The target is a DUF2845 domain-containing protein from Geopsychrobacteraceae: MKTAFFYILTAVVLSLPATDSFALRCGSKLVAEGDYKYKVLLACGPPVSREVIGYIDREQRDERIRVMKIEEWIIKSNNVYYRLEFEGNVLVNVDWVDRQ
The starting binder is an antibody Fv, with residues numbered sequentially along each chain: VH: QVQLVQSGAEVKKPGASVKVSCKASGYTFTNYNIHWVRQAPGQGLEWMGNITHKSGKTNYAEKFKNRVTMTRDTSISTAYMELSRLRSDDTAVYYCARQSPPEGLAYWGQGTLVTVSS VL: DIVMTQSPLSLPVTPGEPASISCRSSQNLLDKFGINQLEWYLQKPGQSPQLLIYKASDRASGVPDRFSGSGSGTDFTLKISRVEAEDVGVYYCFQSLHYPDTFGQGTKVEIK

Computed backbone of the complex, before any changes:
């Protein structure tokens, strides 16, 4: 679903009215978009599955340079499966899995 | 606490359209799917479709696919179901419901009676 | 479409006695994590539906323990260990594994 080329400003992260609600809870710890992969691993433990689902590439001087991985983790927490998407080491999407 | 409040009853003529609203409160609206279910008088529950929480993608039962539009306005936490080209067998109570993992449809609106008559 | 078939469609009961409702799906309802995407709803007279059971056997919050769900794959059962007068209404099974989501026909439970 995600396209290969993009240059992202994290302006959505700066939208202050609101990211108060969709955090993944792993035990007593909360994990949200913007967190580093290491924090997610420490909070939630290893995922039940992980997969590289794509790459972000940058075009420079007629070459395509692979800049970072796009990685998917599936984490089970509180009897719900969550899909986490990382761009490099940064959590960019957290959602519960519908139609598992 | 989670609450879904629907718009009031409507009387429509055949061929018209109706748009039912479902105002959500007590949770972050974009974290959960909204489903629409209807019930004709004396009949069972009939799933019409849903609108998915992050992307707003819609999934419709085939019976309604050419006549129903499900939308939302995330700025006011409101989902909408519009049914066009109404006919008398569209007379029903229309419900919205929130899909609440790990549970199913745990929260329901109060229902909206739509009556289609000449 | 997955067809959900309930039996019986009408179930007169005596208060204090057990009741049992069967639901059969036309397709296996186990998802890729081994979880049955099967729910039970009760609609009491004049009310919106209320969730009783999810994942075939888990009780929703606030649901009395006299309600239990069992079964897996294609055959599912809702049991009420001791029927009370407040349990009258129409019971629906519901699958949410494959679009379109589908309800059973309903089982009307009423006091004899």
All structures and outcomes described here were computed, with each design judged on its predicted binding interface, and none was measured in the laboratory.

The first mutant was heavy-chain N31T/Q99G. In the starting design, Asn31 of CDR-H1 packed against target Phe22 and made a backbone hydrogen bond to target Trp96. Gln99 of CDR-H3 lay against the same Trp96 and hydrogen-bonded to target Asp98. The double mutant was predicted to be deleterious, so the starting design remained the running best. Neither new residue was placed confidently enough to read its contacts. Glycine has no side chain with which to replace glutamine's contacts, which may be part of the reason, but the two mutations were not separated.

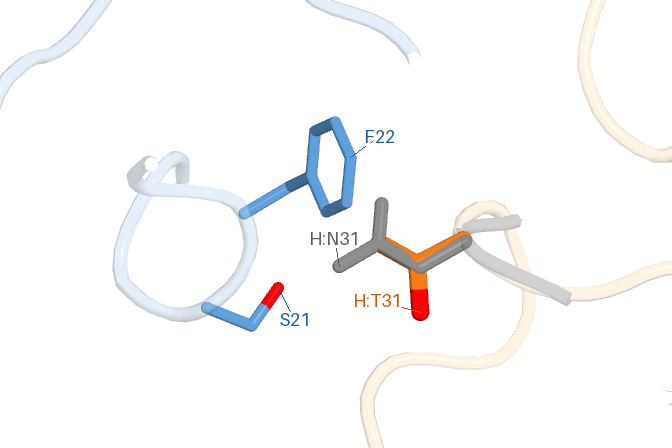
Close-up of heavy-chain N31T laid onto the earlier design's pose, with the old side chain in gray, the new one in orange, and target residues Ser21 and Phe22 in blue. Each close-up shows one of several predicted models, with close polar atoms joined by dashes; the description keeps to bonds found in a majority of the models.

Heavy-chain Y32P changed the neighboring CDR-H1 residue, a tyrosine that only grazed target Trp96. The mutation was predicted to be neutral, and the running best was kept. Pro32 made no lasting contact with the target. Oddly, heavy-chain His53 also lost its hydrogen bond to target Asp95 and its packing on Asp95 and Trp96, with no visible cost. Tyr32 had little contact to lose, which probably explains its own part; the indifference to His53's lost contacts is unexplained.

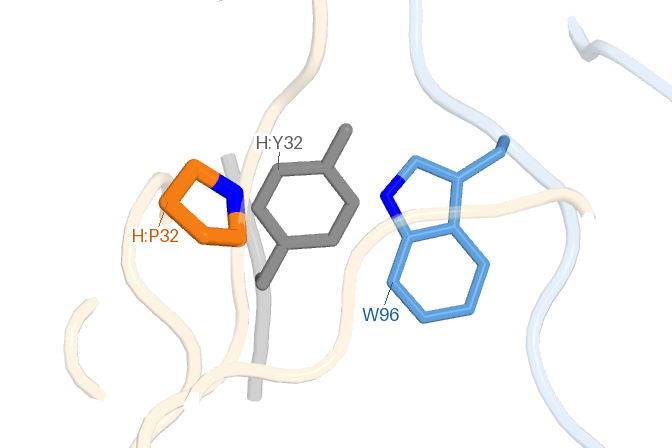
Close-up of heavy-chain Y32P, with target residue Trp96.

In the light chain, Phe33 of CDR-L1 packed against target Ile74, Tyr81 and Gln100. The mutant F33N put a small polar side chain in its place. It came out behind in the prediction and was not carried forward. The position of Asn33 was uncertain, so no new contacts can be claimed. A likely reason is the loss of a large aromatic surface beside Ile74 and Tyr81, which a polar amide replaces poorly.

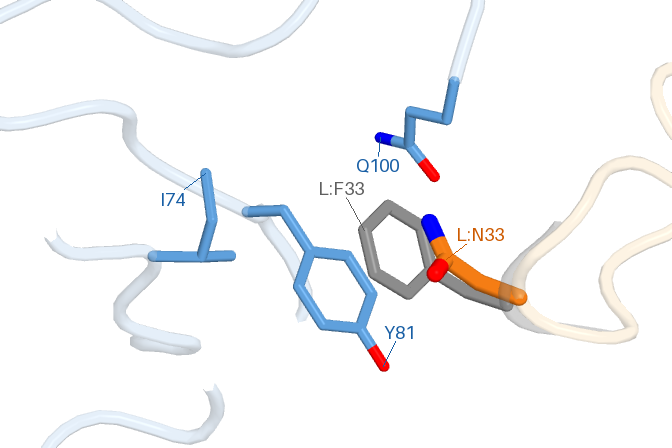
Close-up of light-chain F33N laid onto the earlier design's pose, with target residues Ile74, Tyr81 and Gln100.

The mutant heavy-chain T28L/P101G/light-chain Y99H joined three mutations. Thr28 of CDR-H1 had no lasting target contact. Pro101 of CDR-H3 packed on target Val80 and Trp96, and Tyr99 of CDR-L3 both packed on and hydrogen-bonded to target Arg99. This combination was expected to reduce affinity, and the running best stood. None of the three new residues had a reliable placement. Removing the proline's nonpolar surface from Val80 and Trp96 may have hurt, but the blame cannot be divided among the three.

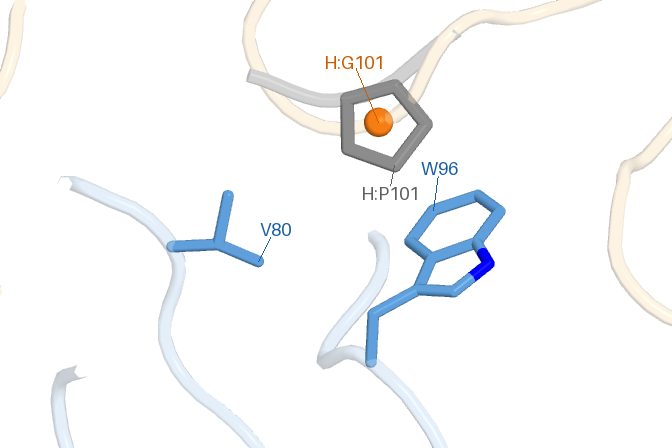
Close-up of heavy-chain P101G laid onto the earlier design's pose, with target residues Val80 and Trp96.

Heavy-chain N31T was tried again, this time in heavy-chain N31T/light-chain K32G. Asn31 had its contacts with target Phe22 and Trp96, while Lys32 of CDR-L1 packed along target Gln100. The mutant came out behind in the prediction, leaving the running best unchanged. The model did not settle where either new residue sat. Glycine gives up the long lysine side chain next to Gln100, a plausible but unproven contribution.

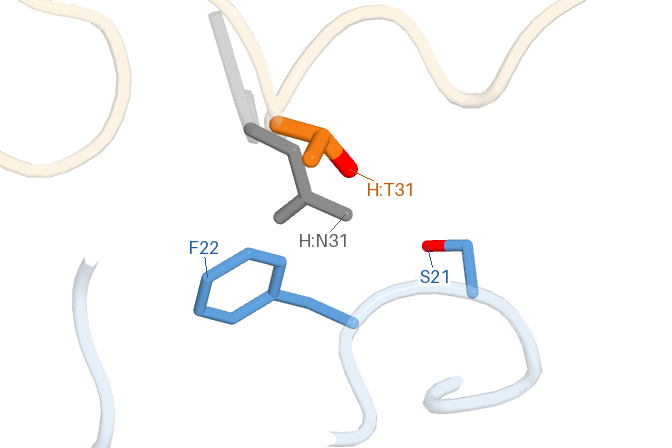
Close-up of heavy-chain N31T laid onto the earlier design's pose, with target residues Ser21 and Phe22.

Heavy-chain P101L tested Pro101 alone, swapping one nonpolar residue for a larger one against target Val80 and Trp96. It was predicted to be deleterious and was set aside. Leu101 could not be placed with confidence. Since leucine is also nonpolar, lost greasiness cannot be the explanation; its different size and shape may be, though the contacts do not show it.

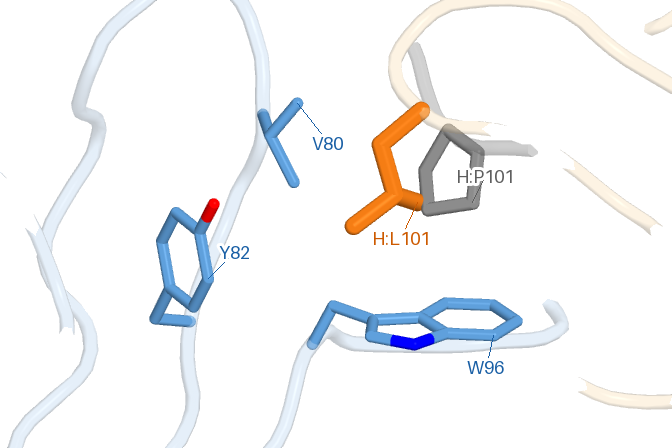
Close-up of heavy-chain P101L laid onto the earlier design's pose, with target residues Val80, Tyr82 and Trp96.

The mutant heavy-chain H53N/P101A made Pro101 smaller and also changed His53 of CDR-H2, which hydrogen-bonded to target Asp95 and packed on Asp95 and Trp96. This pair, too, was expected to reduce affinity, so the running best was retained. Neither Asn53 nor Ala101 had a dependable pose. Both new side chains are smaller than the old ones and offer less surface to Trp96, which may explain the loss.

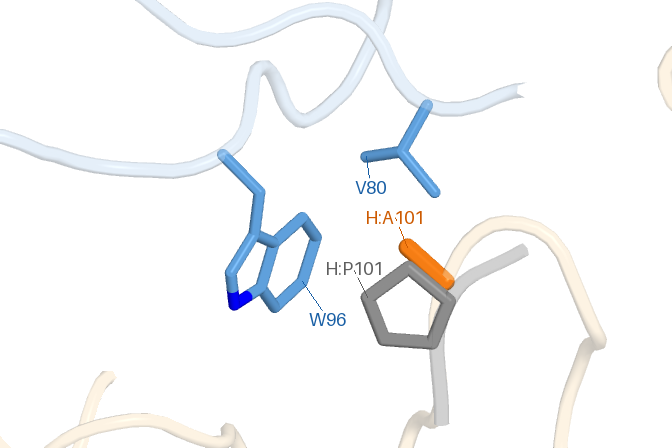
Close-up of heavy-chain P101A laid onto the earlier design's pose, with target residues Val80 and Trp96.

In heavy-chain H53I/light-chain F33Y, a nonpolar isoleucine took the place of His53 opposite target Asp95, and tyrosine took the place of Phe33 near target Ile74, Tyr81 and Gln100. The double mutant was predicted to be deleterious and was dropped. The new residues' contacts were too uncertain to interpret. Isoleucine cannot hydrogen-bond to Asp95 through its side chain, a likely handicap, while the effect of F33Y remained hidden behind it.

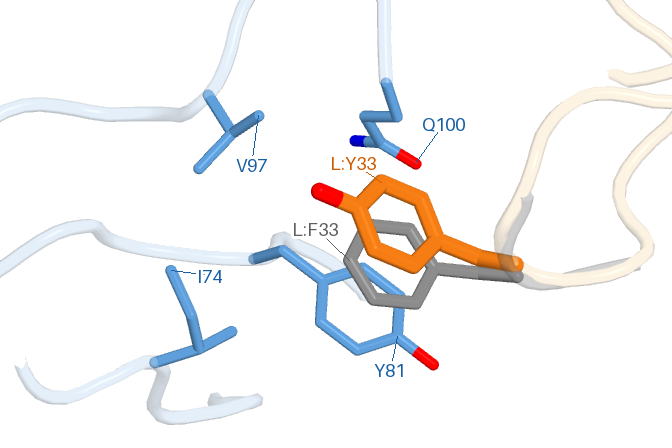
Close-up of light-chain F33Y laid onto the earlier design's pose, with target residues Ile74, Tyr81, Val97 and Gln100.

Two lysines were exchanged for aromatics in heavy-chain K54W/light-chain K55Y. Lys54 of CDR-H2 hydrogen-bonded to target Asn93 and packed on Asp95; Lys55 of CDR-L2 hydrogen-bonded to the backbone of target Asn79. The mutant came out behind in the prediction, and the running best did not change. No trustworthy contacts could be assigned to Trp54 or Tyr55. Losing a positive charge beside the acidic Asp95 probably counted against it, though the two mutations were tested only together.

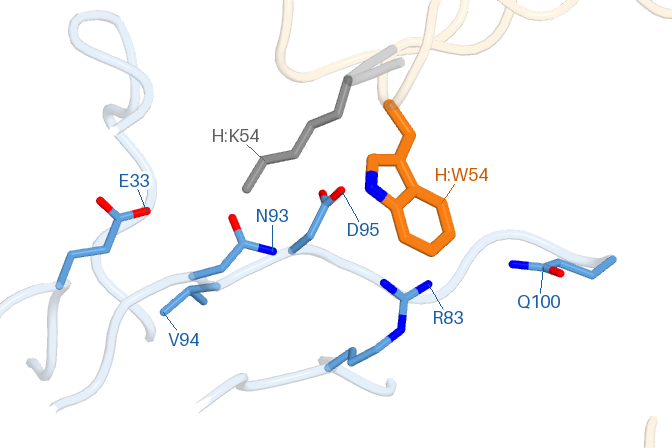
Close-up of heavy-chain K54W, with nearby target residues including Glu33, Asn93 and Asp95.

Heavy-chain H53I returned in heavy-chain H53I/light-chain D31G. Here the second site was Asp31 of CDR-L1, which packed on target Gln100. The combination was expected to reduce affinity and was not adopted. Both replacements were poorly resolved in the model. The nonpolar residue facing Asp95 is again a reasonable suspect, and the pair says little about Asp31 itself.

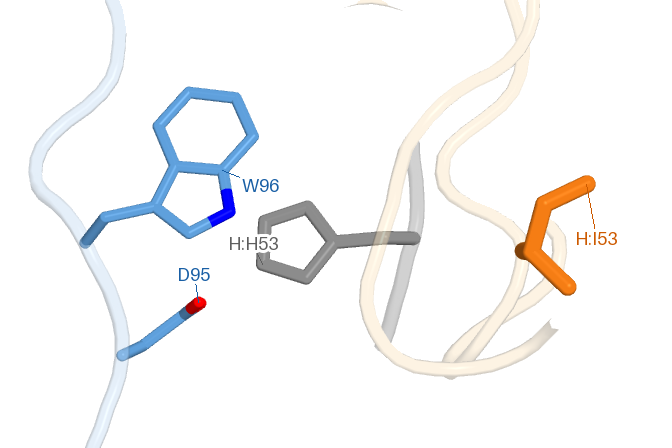
Close-up of heavy-chain H53I laid onto the earlier design's pose, with target residues Asp95 and Trp96.

Heavy-chain H53I was then examined alone, with His53 still bonded to target Asp95 and packed on Asp95 and Trp96 beforehand. By itself it was predicted to be deleterious, so the starting design was still the running best. Ile53 had no confident placement. With no second mutation to confuse matters, the likely reason is the exchange of a polar side chain for a purely nonpolar one next to an acid.

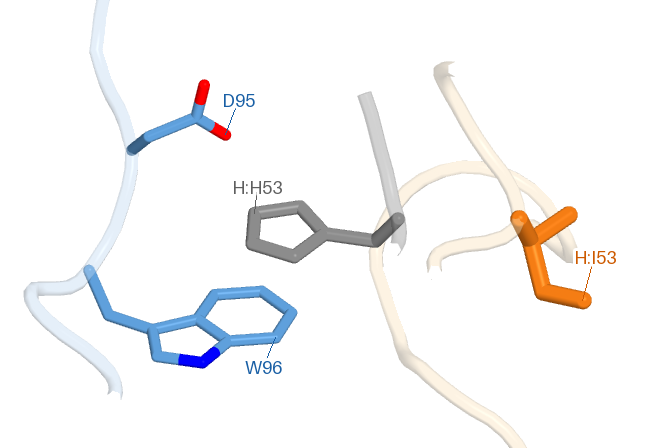
Close-up of heavy-chain H53I, with target residues Asp95 and Trp96.

The mutant heavy-chain T28G/light-chain D31F removed a side chain that had no lasting target contact and replaced the acidic Asp31, packed on target Gln100, with an aromatic. It came out far ahead in the prediction and became the running best. Phe31 now packed on target Val97, Asp98 and Arg99, while Gly28 only brushed Asp20. His53 gained packing on Phe22, but Asn31's backbone bond to Trp96 and Asn33's bond to Asp98 disappeared. The broad aromatic surface of Phe31 is the likelier source of the gain, although T28G was never tested apart from it.

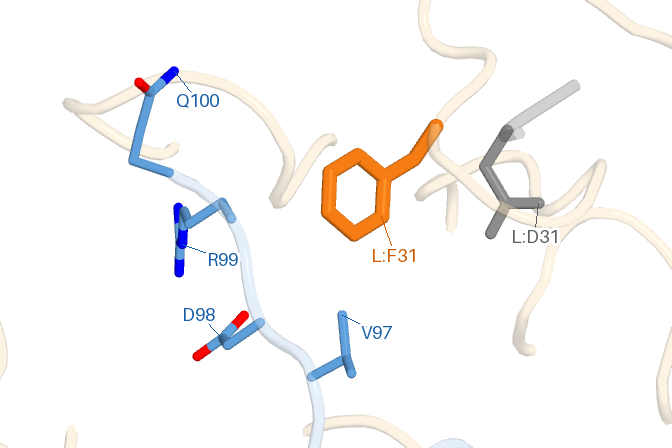
Close-up of light-chain D31F, with target residues Val97, Asp98, Arg99 and Gln100.

Against this new background, heavy-chain H53Y replaced a His53 that packed on target Phe22, Asp95 and Trp96 and hydrogen-bonded to Asp95. The mutation was expected to reduce affinity and was not kept. Tyr53 preserved the bond to Asp95 and the packing on Asp95 and Trp96, but not the contact with Phe22. Heavy-chain Gln99 and light-chain Gln37 gained hydrogen bonds to Asp98, while light-chain Phe33 lost Val97. The bulkier tyrosine may fit less well; the hydrogen bond alone evidently did not secure a good result.

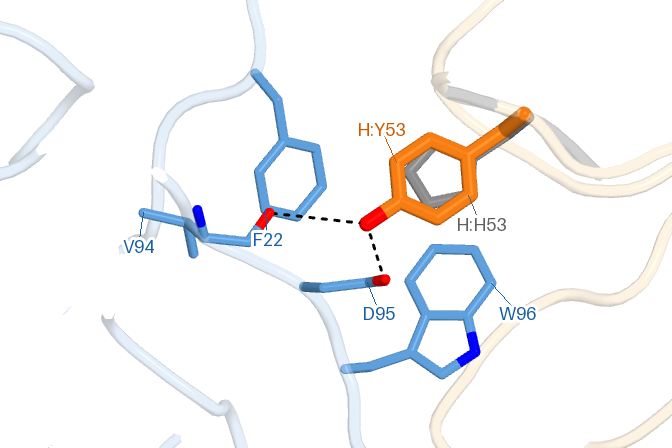
Close-up of heavy-chain H53Y, with target residues Phe22, Val94, Asp95 and Trp96.

The mutant heavy-chain K54T/light-chain L97W altered two loops. In the running best, Lys54 formed a salt bridge with target Glu33, hydrogen-bonded to Asn93 and to the backbone of Val94, and packed on Asp95. Leu97 of CDR-L3 just brushed target Arg99. The mutant fell far behind in the prediction and was rejected. Thr54 merely skimmed Asp20 and Asp95, even though Trp97 gained packing and a backbone-to-backbone hydrogen bond with Gln100. The uncharged, shorter threonine cannot replace lysine's salt bridge, which probably mattered, but L97W may share the blame.

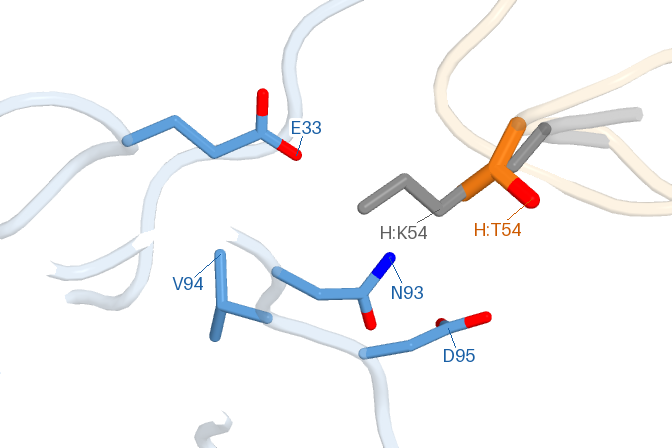
Close-up of heavy-chain K54T, with target residues Glu33, Asn93, Val94 and Asp95.

Light-chain S96T was a conservative change in CDR-L3, where Ser96 made a backbone hydrogen bond to target Arg99. It was predicted to be beneficial and became the running best. Thr96 kept that backbone bond. Phe31 added packing on Gln100, Phe33 lost Val97, and Gln99 of the heavy chain and Gln37 of the light chain gained bonds to Asp98. Those same two bonds had appeared in the two preceding, poorer mutants, so they cannot by themselves account for the gain, which the contacts leave largely unexplained.

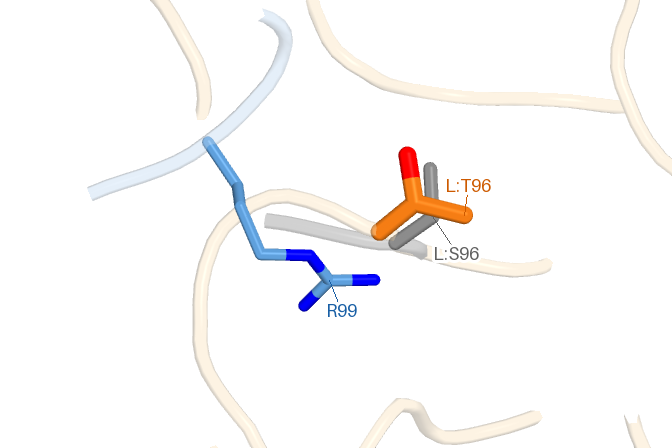
Close-up of light-chain S96T, with target residue Arg99.

The mutant heavy-chain A106S/light-chain Q37M/L97F built on Thr96. Ala106 of CDR-H3 had no lasting target contact, Gln37 of CDR-L1 hydrogen-bonded to the backbone of target Asp98, and Leu97 packed on Arg99 and Gln100, with a backbone-to-backbone bond to Gln100. The triple mutant came out ahead in the prediction and replaced the running best. Ser106 and Met37 had no steady target contact, and Phe97 only grazed Arg99. Elsewhere, light-chain Thr96 and Asp101 gained packing on Arg99 and Tyr99 gained Gln100, while Phe31 lost Arg99 and Gln100. The denser packing around Arg99 may have outweighed the lost bonds, but no single mutation can claim the credit.

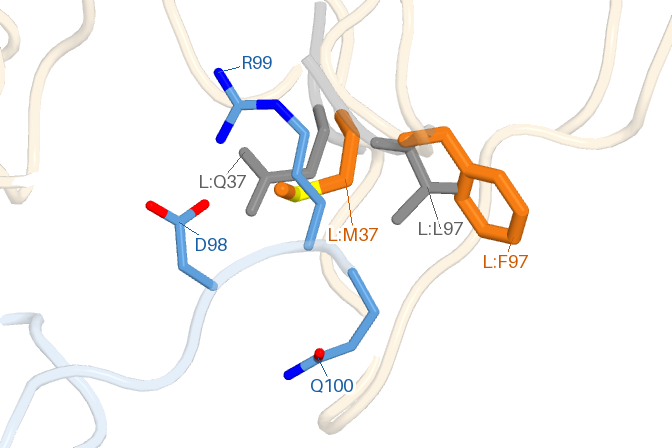
Close-up of light-chain L97F and Q37M, with target residues Asp98, Arg99 and Gln100.

The mutant heavy-chain Y32D/P101W/light-chain F33W was made from that design. Tyr32 grazed target Trp96, Pro101 packed on Val80 and Trp96, and Phe33 packed on Ile74, Tyr81 and Val97. The prediction put this mutant far behind, and the running best stayed in place. None of the new residues was positioned reliably. Tryptophan is larger than either residue it replaced, so crowding is possible, but the three effects cannot be separated.

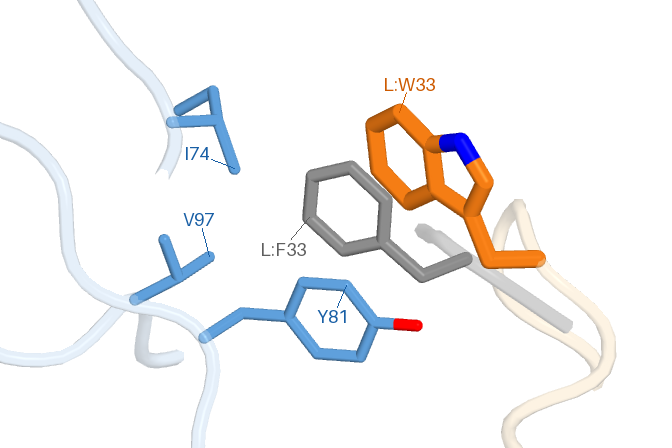
Close-up of light-chain F33W laid onto the earlier design's pose, with target residues Ile74, Tyr81 and Val97.

The overall best was therefore the mutant carrying heavy-chain T28G/A106S and light-chain D31F/Q37M/S96T/L97F, predicted to be far better than the starting design, with moderate confidence in its interface: VH: QVQLVQSGAEVKKPGASVKVSCKASGYGFTNYNIHWVRQAPGQGLEWMGNITHKSGKTNYAEKFKNRVTMTRDTSISTAYMELSRLRSDDTAVYYCARQSPPEGLSYWGQGTLVTVSS VL: DIVMTQSPLSLPVTPGEPASISCRSSQNLLFKFGINMLEWYLQKPGQSPQLLIYKASDRASGVPDRFSGSGSGTDFTLKISRVEAEDVGVYYCFQTFHYPDTFGQGTKVEIK

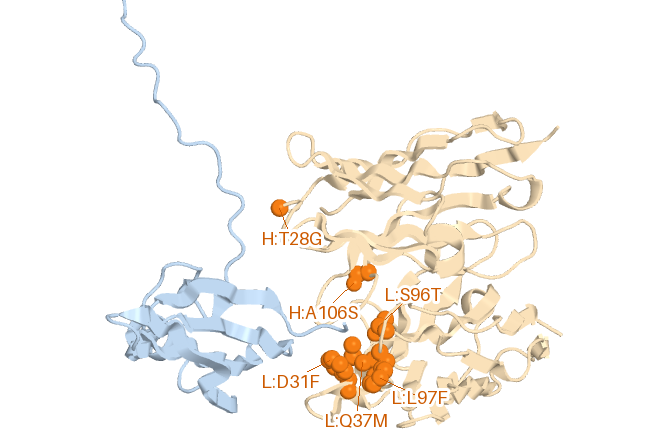
The whole final complex, with the target in pale blue, the binder in pale orange, and the side chains that differ from the start as orange spheres.

For this target, the predictions favor a nonpolar and aromatic core with polar and charged contacts around it. Light-chain position 33 favors phenylalanine beside Ile74 and Tyr81: asparagine alone was worse, while tyrosine and tryptophan failed only in company. Heavy-chain position 101 favors proline against Val80 and Trp96. Leucine alone was worse, and glycine, alanine and tryptophan appeared only in losing combinations. Light-chain position 31 favors phenylalanine near Val97 and Asp98, with the caveat that it arrived together with T28G.

At the acidic patch, heavy-chain position 53 favors histidine over isoleucine or tyrosine, each tested alone, although Y32P lost histidine's contacts without penalty. Position 54 favors a long, positively charged lysine near Glu33 and Asp95; both replacements did worse, but always with a second mutation. Around Arg99, light-chain Thr96 is favored over serine, and Tyr99 and the salt-bridging Asp101 are sensible to keep, though Asp101 was never varied. What to avoid, on these predictions, is a nonpolar side chain facing Asp95, a small polar one in the pocket of Phe33, and any substitution of Pro101 made merely because the newcomer is also greasy.